The target was D-dopachrome decarboxylase from octopus.

Target sequence: MPICLLRTSLPRTGIPKAFEKHLSHKIAELLGKPIEKMSVIVHSDLAFCRAGSYDPAAFLEIRAIDVITASTTPKYTQVMVDYLSHNLSLPKERVYLQYVPLDKTHVGSGAP

Starting nanobody binder, numbered sequentially along its chain: QVQLQESGGGLVQPGGSLRLSCAASGSIEIFPKIGWYRQDPGKGRELVALILDRTTRIYAGSVKGRFTISRDNAKNTVYLEMSSLKPEDTAVYYCNAKDLDGEVPILEFWGQGTQVTVSS

Predicted structure:
């Protein structure tokens, strides 16, 4: 069950409408996970200081079972930096990724 | 449907200055994001400078302090003032406008591009 958190200083008006849905599809494709298992949350309008700068930035945290390894995350980062930089209109150096591998015994759902 | 036309590119020596213009066929005030990308040979297009919501200016780190983006709504034109030009600024520069009111994929418009070459 991937859980993805996009945090940004961009105002909501600077983020495409329904971006949560389209970001969900992008990450599902990237990770090879079913769309039905995706959760995406977008937090905009945040006070965000990175590298000593308040210039606009975005931080995407991806939490997932089984697909986060040293061999996979460099490619995920390449894809997602390009995607977010384009769709959010941010310089690539202001887009950051973090990956959190989940243990399947630490996640739960009301679905079968 | 909006058409974007760039002009003002050319050959300039290092340390020189250029002004790029992007003339739109309609009002630019309706676009929440409008600005400039550039493309190095063999790479994708990368953000150079952008105006967000009429007031916020976003610059790539490599051009901050040297480039200034501005707009003239009455002329439906966006400008990029480039100074202290370096050989690494050599690229095709594209004007881009994005409409964020629709659903993804984002509706966006590109110009045809204008070449900037910085060479001694």
């Amino acid at each position: 069950m991937p859980i993805c958190l996009l945090r940004t200083s961009l105002p909501r008006t600077g983020i495409p409408k329904a971006f949560e849905k389209h970001l969900s599809h992008k990450i599902a494709e990237l990770l090879g996970k079913p769309i039905e298992k995706m959760s995406v949350i977008v937090h905009s309008d945040l006070a965000f200081c990175r590298a000593g700068s308040y210039d606009p930035a975005a931080f995407l945290e991806i939490r997932a079972i089984d697909v986060i390894t040293a061999s996979t995350t460099p490619k995920y980062t390449q894809v997602m930096v390009d995607y977010l930089s384009h769709n959010l209109s941010l310089p690539k150096e202001r887009v950051y990724l973090q990956y959190v591998p989940l243990d399947k015994t630490h996640v739960g759902s009301g679905a079968p | 449907q909006v058409q974007l036309q760039e002009s003002g590119g050319g050959l300039v020596q290092p340390g020189g200055s250029l002004r790029l213009s992007c003339a739109a066929s309609g009002s630019i005030e309706i676009f929440p994001k409008i600005g400039w990308y550039r493309q190095d040979p063999g790479k994708g297009r990368e953000l150079v400078a952008l105006i967000l919501d009429r007031t916020t200016r976003i610059y790539a780190g490599s051009v901050k302090g040297r480039f200034t983006i501005s707009r003239d709504n009455a002329k439906n034109t966006v400008y990029l003032e480039m100074s202290s030009l370096k050989p690494e600024d050599t690229a095709v520069y594209y004007c881009n406008a994005k409409d964020l009111d629709g659903e993804v994929p984002i509706l966006e418009f590109w110009g045809q591009g204008t070449q900037v070459t910085v060479s001694s």

All structures and binding outcomes here were computed, and none was measured in an experiment.

## Mutant 1: CDR2 and CDR3

Changing binder Asp53 to Arg, Val104 to Asn, Pro105 to His and Ile106 to Leu was predicted to reduce affinity. Originally, Asp53 hydrogen-bonded to target Thr13, Val104 contacted target His22, and Ile106 rested on target Pro16 and Asn87. The mutant could not be placed reliably, so no single cause emerged. The starting design remained the parent sequence.

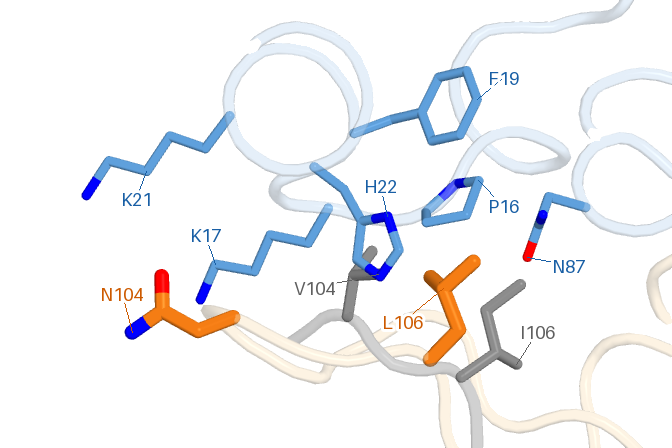
Binder Ile106 to Leu and Val104 to Asn near target Pro16, His22 and Asn87, with old side chains gray, new ones orange and target residues blue. In every panel, a dashed line is a polar contact in that particular model; the description keeps to bonds found in a majority of the models.

## Mutant 2: position 104

With binder Val104 to Lys, the modelled complex weakened. This CDR3 valine had packed against target His22 and hydrogen-bonded to it through its backbone. Lysine gave no dependable binding geometry, leaving the loss unexplained, and was dropped.

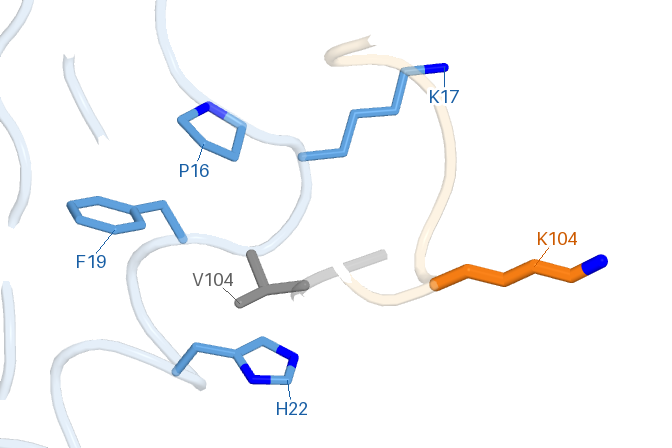
Binder Val104 to Lys, overlaid on the earlier pose, near target Lys17 and His22.

## Mutant 3: position 50

The binder with Leu50 to Val was predicted to bind more strongly than the parent sequence. Both CDR2 side chains lay against target Ser89, but elsewhere binder Glu103 gained a backbone hydrogen bond to target His22, binder Ile106 reached that same histidine, and binder Trp110 met target His86. The shorter side chain may have let the surfaces settle together. Val50 was carried forward.

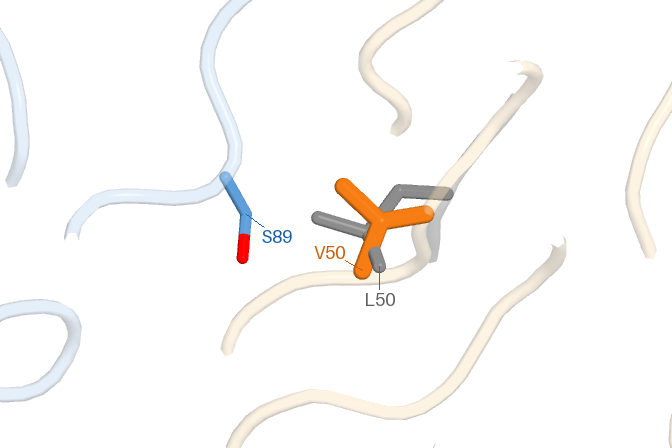
Binder Leu50 to Val beside target Ser89.

## Mutant 4: position 104

Relative to the parent sequence, binder Val104 to Glu strengthened the predicted association. Glutamate leaned on target His22 just as valine had, so the contacts did not explain the gain. Glu104 was kept.

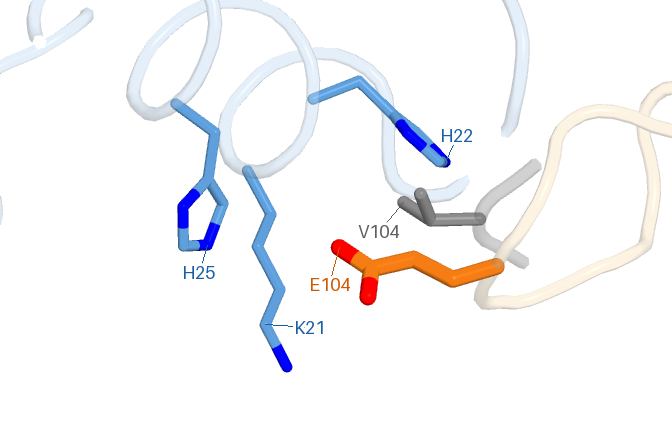
Binder Val104 to Glu near target Lys21, His22 and His25.

## Mutant 5: position 30

The Ile30 to Lys mutant looked like neither a better nor a worse binder in the prediction. Neither side chain at this CDR1 position touched the target consistently, which probably explained the tolerance. Ile30 stayed.

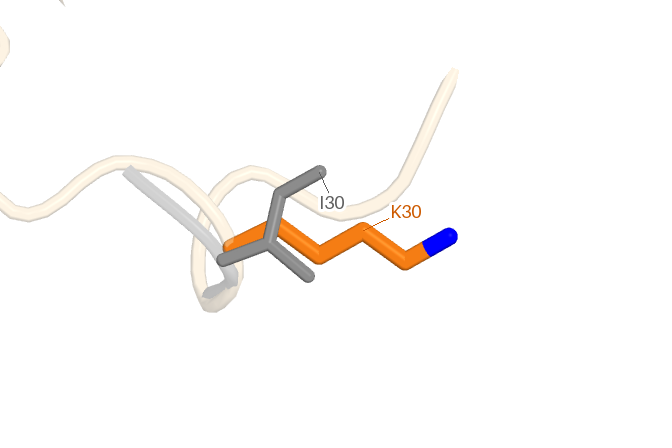
Binder Ile30 to Lys, with no target residue close enough to draw.

## Mutant 6: position 33

For binder Lys33 to Arg, the computed verdict was a loss. The CDR1 lysine hydrogen-bonded to the backbone of target Gly14 and Leu88. Arginine kept those bonds and added others to target Ser89 and the Asn87 backbone, while its packing shifted from Gly14 to Leu88. Accommodating its bulky charged group may have cost more than the bonds repaid. It was not kept.

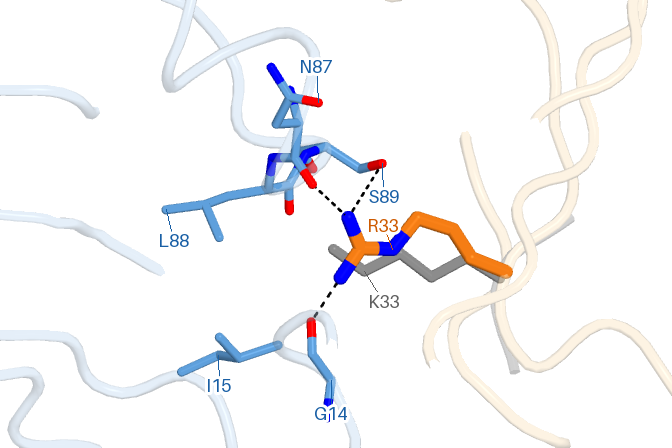
Binder Lys33 to Arg among target Gly14, Asn87, Leu88 and Ser89.

## Mutant 7: position 100

Binder Leu100 to Thr was an affinity-reducing substitution in the model. Threonine preserved the contact with target Pro16 and the backbone hydrogen bond with target Lys17, but no longer reached target Gly14. Binder Asp53 and Ile106 also lost their respective contacts with target Thr13 and Phe19. Leucine's longer, nonpolar side chain seemed to cover this patch better, and it stayed.

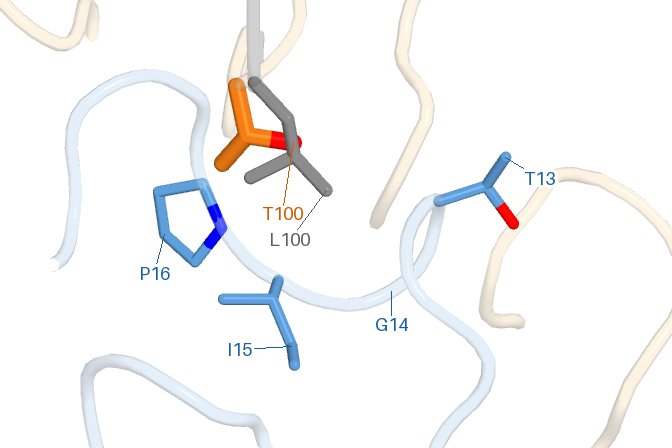
Binder Leu100 to Thr near target Gly14 and Pro16.

## Mutant 8: position 104

After binder Glu104 to Gly, the predicted complex stayed about as strong as before. Packing against target His22 gave way to a backbone hydrogen bond with it, suggesting that a negative side chain was not essential here. The parent sequence retained Glu104.

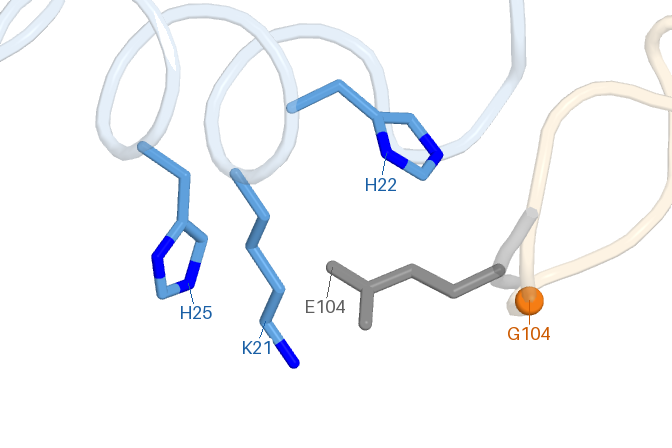
Binder Glu104 to Gly near target Lys21, His22 and His25.

## Mutant 9: position 103

The binder with Glu103 to Gly was expected to bind less strongly than the parent sequence. The backbone hydrogen bond to target His22 disappeared, as did the bond from binder Asp53 to target Thr13. Glycine's flexibility may have loosened the CDR3 shape that presented this backbone. Glu103 stayed.

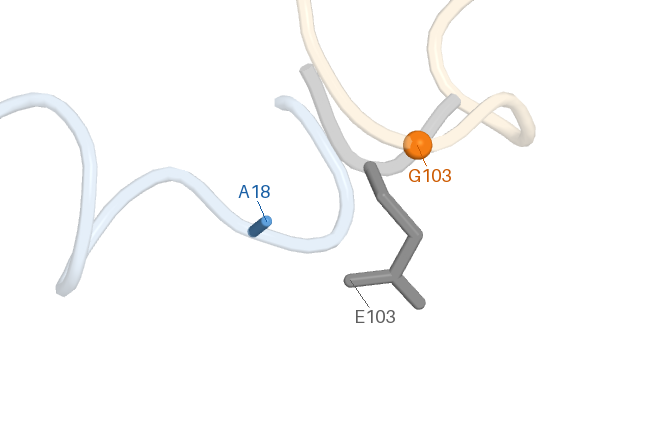
Binder Glu103 to Gly near target Ala18.

## Mutant 10: position 58

Compared with the parent sequence, binder Ile58 to Leu weakened the computed association. The CDR2 isoleucine sat against target Pro56 and Pro91. Leucine additionally touched target Asp55 and Leu90, but binder Leu52 lost contact with target Gly14. Side-chain shape apparently mattered more than wider contact, and Ile58 was retained.

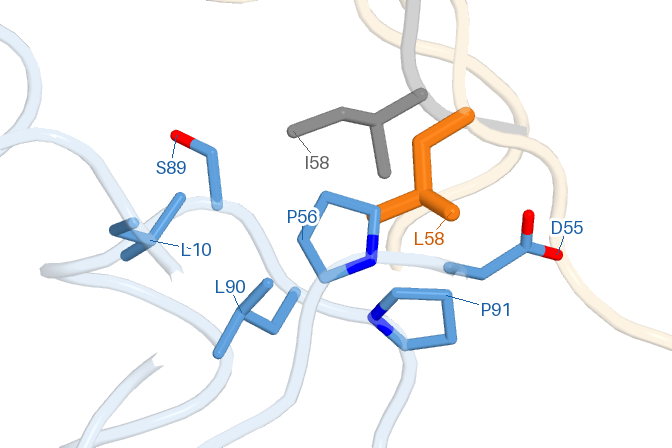
Binder Ile58 to Leu among target Asp55, Pro56, Leu90 and Pro91.

## Mutant 11: position 33

In the prediction, the Lys33 to Ala mutant looked like a better binder than the parent sequence. Alanine gave up the hydrogen bonds to target Gly14 and Leu88 and only grazed target Ser89. Binder Glu46 gained contact with target Lys92, while binder Tyr37 lost its bond to target His86. Together with the arginine result, this suggested that a long, charged side chain was costly here, perhaps because it had to shed water. Ala33 was carried forward.

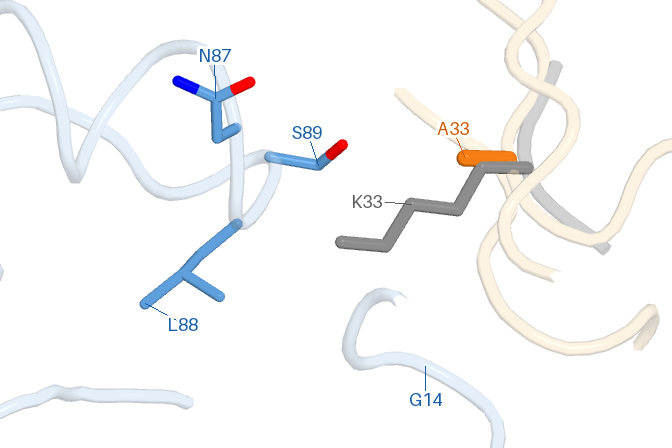
Binder Lys33 to Ala near target Gly14, Leu88 and Ser89.

## Mutant 12: position 106

For binder Ile106 to Leu, the predicted verdict was neutral. Isoleucine touched target Pro16, Phe19, His22 and Asn87, whereas leucine kept only Asn87. Binder Pro105 now met target His22, possibly compensating. Ile106 remained.

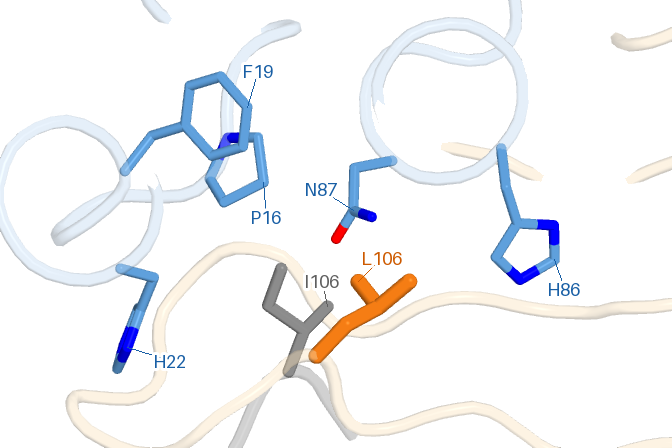
Binder Ile106 to Leu near target Pro16, Phe19, His22 and Asn87.

## Mutant 13: all three CDRs

Together, binder Pro32 to Gly, Thr56 to Leu, Asp101 to Glu and Gly102 to Ser enhanced predicted affinity. All four original residues had only skimmed the target. Afterwards, Leu56 brushed target Leu10, Pro11 and Pro56, Glu101 still grazed target Lys17, and Gly32 and Ser102 made no lasting contact.

Elsewhere, binder Tyr37 regained its hydrogen bond to the target His86 backbone, and binder Asp53 packed against target Thr13. The benefit may have been indirect, and no single substitution could be credited. All four entered the parent sequence.

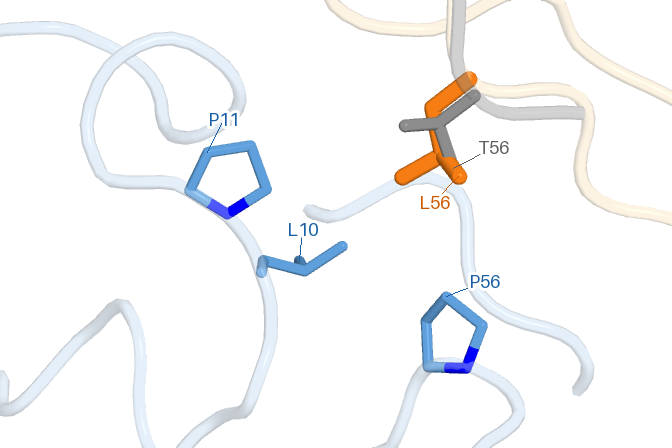
Binder Thr56 to Leu near target Leu10, Pro11 and Pro56.

## Mutant 14: position 52

Owing to binder Leu52 to Arg, the modelled complex weakened greatly. Leucine had rested on target Gly14. Arginine instead reached target Leu10 and hydrogen-bonded to the backbone of target Gly14 and Leu88, while binder Asp53 lost hold of target Thr13. As at binder position 33, a long cationic side chain seemed ill-suited to this spot despite its bonds. Leu52 stayed.

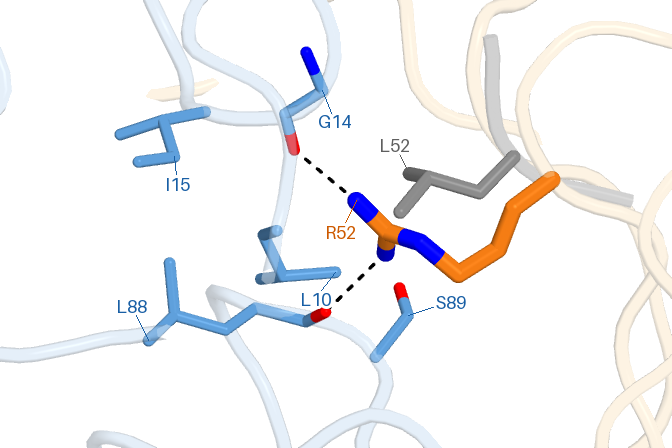
Binder Leu52 to Arg among target Leu10, Gly14 and Leu88.

## Mutant 15: CDR2 and CDR3

The binder combining Leu52 to Ala, Lys98 to Leu, Ile106 to Phe and Glu108 to Gln was predicted to bind far less strongly than the parent sequence. Positions 98 and 108 both lost hydrogen bonds to target His86, Ala52 fell short of target Gly14, and Phe106 traded target Pro16 for Asn87. The salt bridge between binder Glu103 and target Lys17 also broke. Any of these losses could have contributed, and the set was discarded.

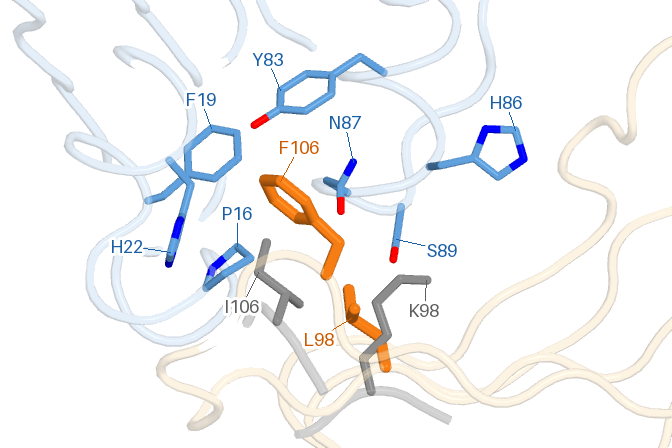
Binder Ile106 to Phe and Lys98 to Leu near target Phe19, His22, His86 and Asn87.

## Mutant 16: position 56

Binder Leu56 to Trp left the predicted association essentially unaltered. The large ring lay against target Pro11 and Pro56, which leucine had only brushed. Aromatic rings often stack well on proline, but here the added contact brought no evident benefit. Leu56 was retained.

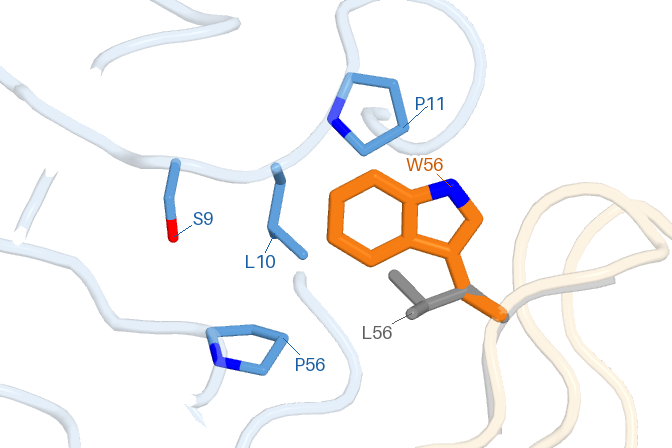
Binder Leu56 to Trp beside target Pro11 and Pro56.

## Mutant 17: position 58

The Ile58 to Met mutant looked like a worse binder in the model. Methionine kept target Pro56 but exchanged Pro91 for Leu10 and Leu90, and binder Tyr37 lost its bond to target His86. As with leucine, hydrophobicity alone seemed insufficient: the stiffer, beta-branched isoleucine probably fitted the two prolines better. It stayed.

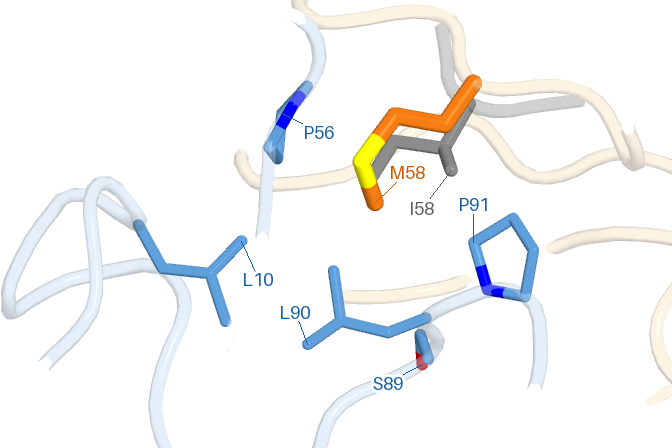
Binder Ile58 to Met among target Leu10, Pro56, Leu90 and Pro91.

## Mutant 18: CDR2 and CDR3

For binder Val50 to Ile, Asn96 to Gly, Leu100 to Asn and Ile106 to Tyr, the computed verdict was a large loss. Ile50 still touched target Ser89, and position 96 had little contact to lose. Asn100, however, surrendered the packing on target Gly14 and Pro16 and the backbone bond with Lys17. Tyr106 left target Pro16, Phe19 and His22, bonding through its backbone to Asn87 instead. Lost nonpolar packing was a plausible cause, though no substitution was isolated. None was kept.

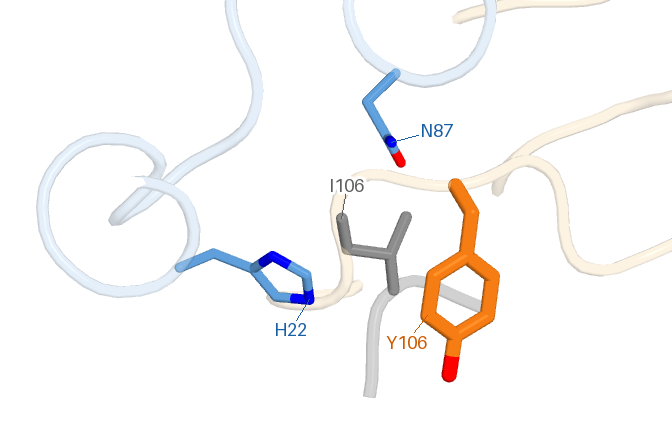
Binder Ile106 to Tyr near target His22 and Asn87, with the old binder overlaid on the new pose.

## Mutant 19: CDR2 and CDR3

Binder Asp53 to Arg, Glu103 to Asp, Ile106 to Leu and Glu108 to Asp were together predicted to be affinity-neutral. The shorter acids preserved the salt bridge to target Lys17 and the hydrogen bonds to target His22 and His86. Arg53 still engaged target Thr13, now bonding to its backbone. Leu106 again settled on target Asn87 as binder Pro105 covered target His22. The parent sequence was unchanged.

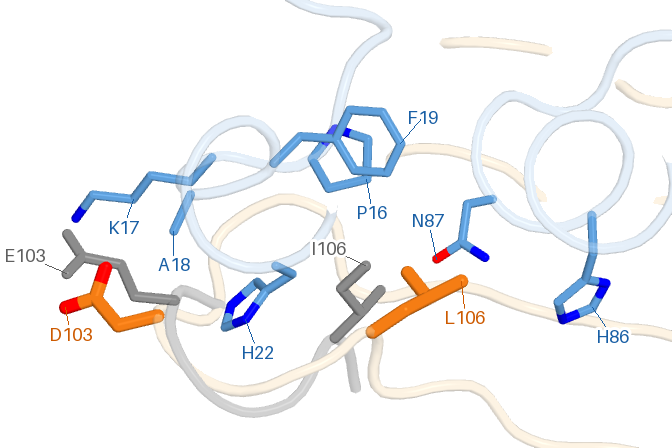
Binder Ile106 to Leu and Glu103 to Asp near target Lys17, His22 and Asn87.

## What the predictions favored

The best design was mutant 13, predicted to bind far better than the start, with a confidently modelled interface. It carried Pro32 to Gly, Lys33 to Ala, Leu50 to Val, Thr56 to Leu, Asp101 to Glu, Gly102 to Ser and Val104 to Glu.

Final sequence: QVQLQESGGGLVQPGGSLRLSCAASGSIEIFGAIGWYRQDPGKGRELVAVILDRTLRIYAGSVKGRFTISRDNAKNTVYLEMSSLKPEDTAVYYCNAKDLESEEPILEFWGQGTQVTVSS

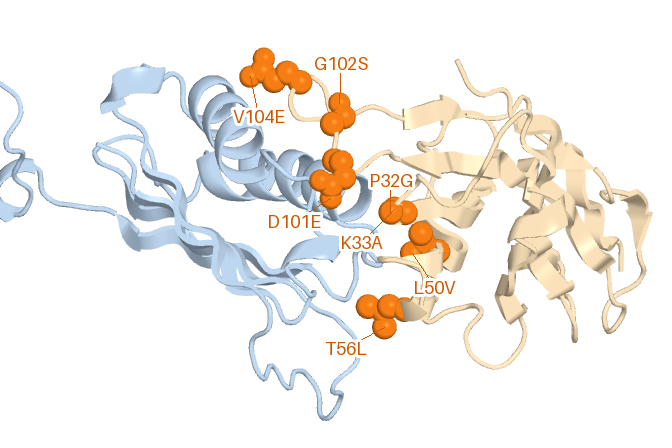
The final complex, with the target pale blue, the binder pale orange and side chains that differ from the start as orange spheres.

The predictions favored well-fitted aliphatic side chains on the binder: Leu52 and Leu100 over target Gly14, Leu100 and Ile106 around target Pro16, and Ile58 against target Pro56 and Pro91. Near target Ser89, smaller residues did better, namely binder Ala33 and Val50.

Polar contacts completed the modelled interface. Binder Tyr37, Lys98 and Glu108 hydrogen-bonded to target His86, binder Asp53 held target Thr13, and an acid at binder position 103 paired with target Lys17. The framework also contributed Leu47, Gly61, Lys64 and Trp110, which met target Leu90, Glu93, Asp55 and His86, respectively.

Binder positions 30, 56 and 104 allowed some variation. The predictions disfavored long cationic residues at 33 and 52, lysine at 104, glycine at 103, short polar residues at 100, and leucine or methionine at 58, even where a substitution added contacts.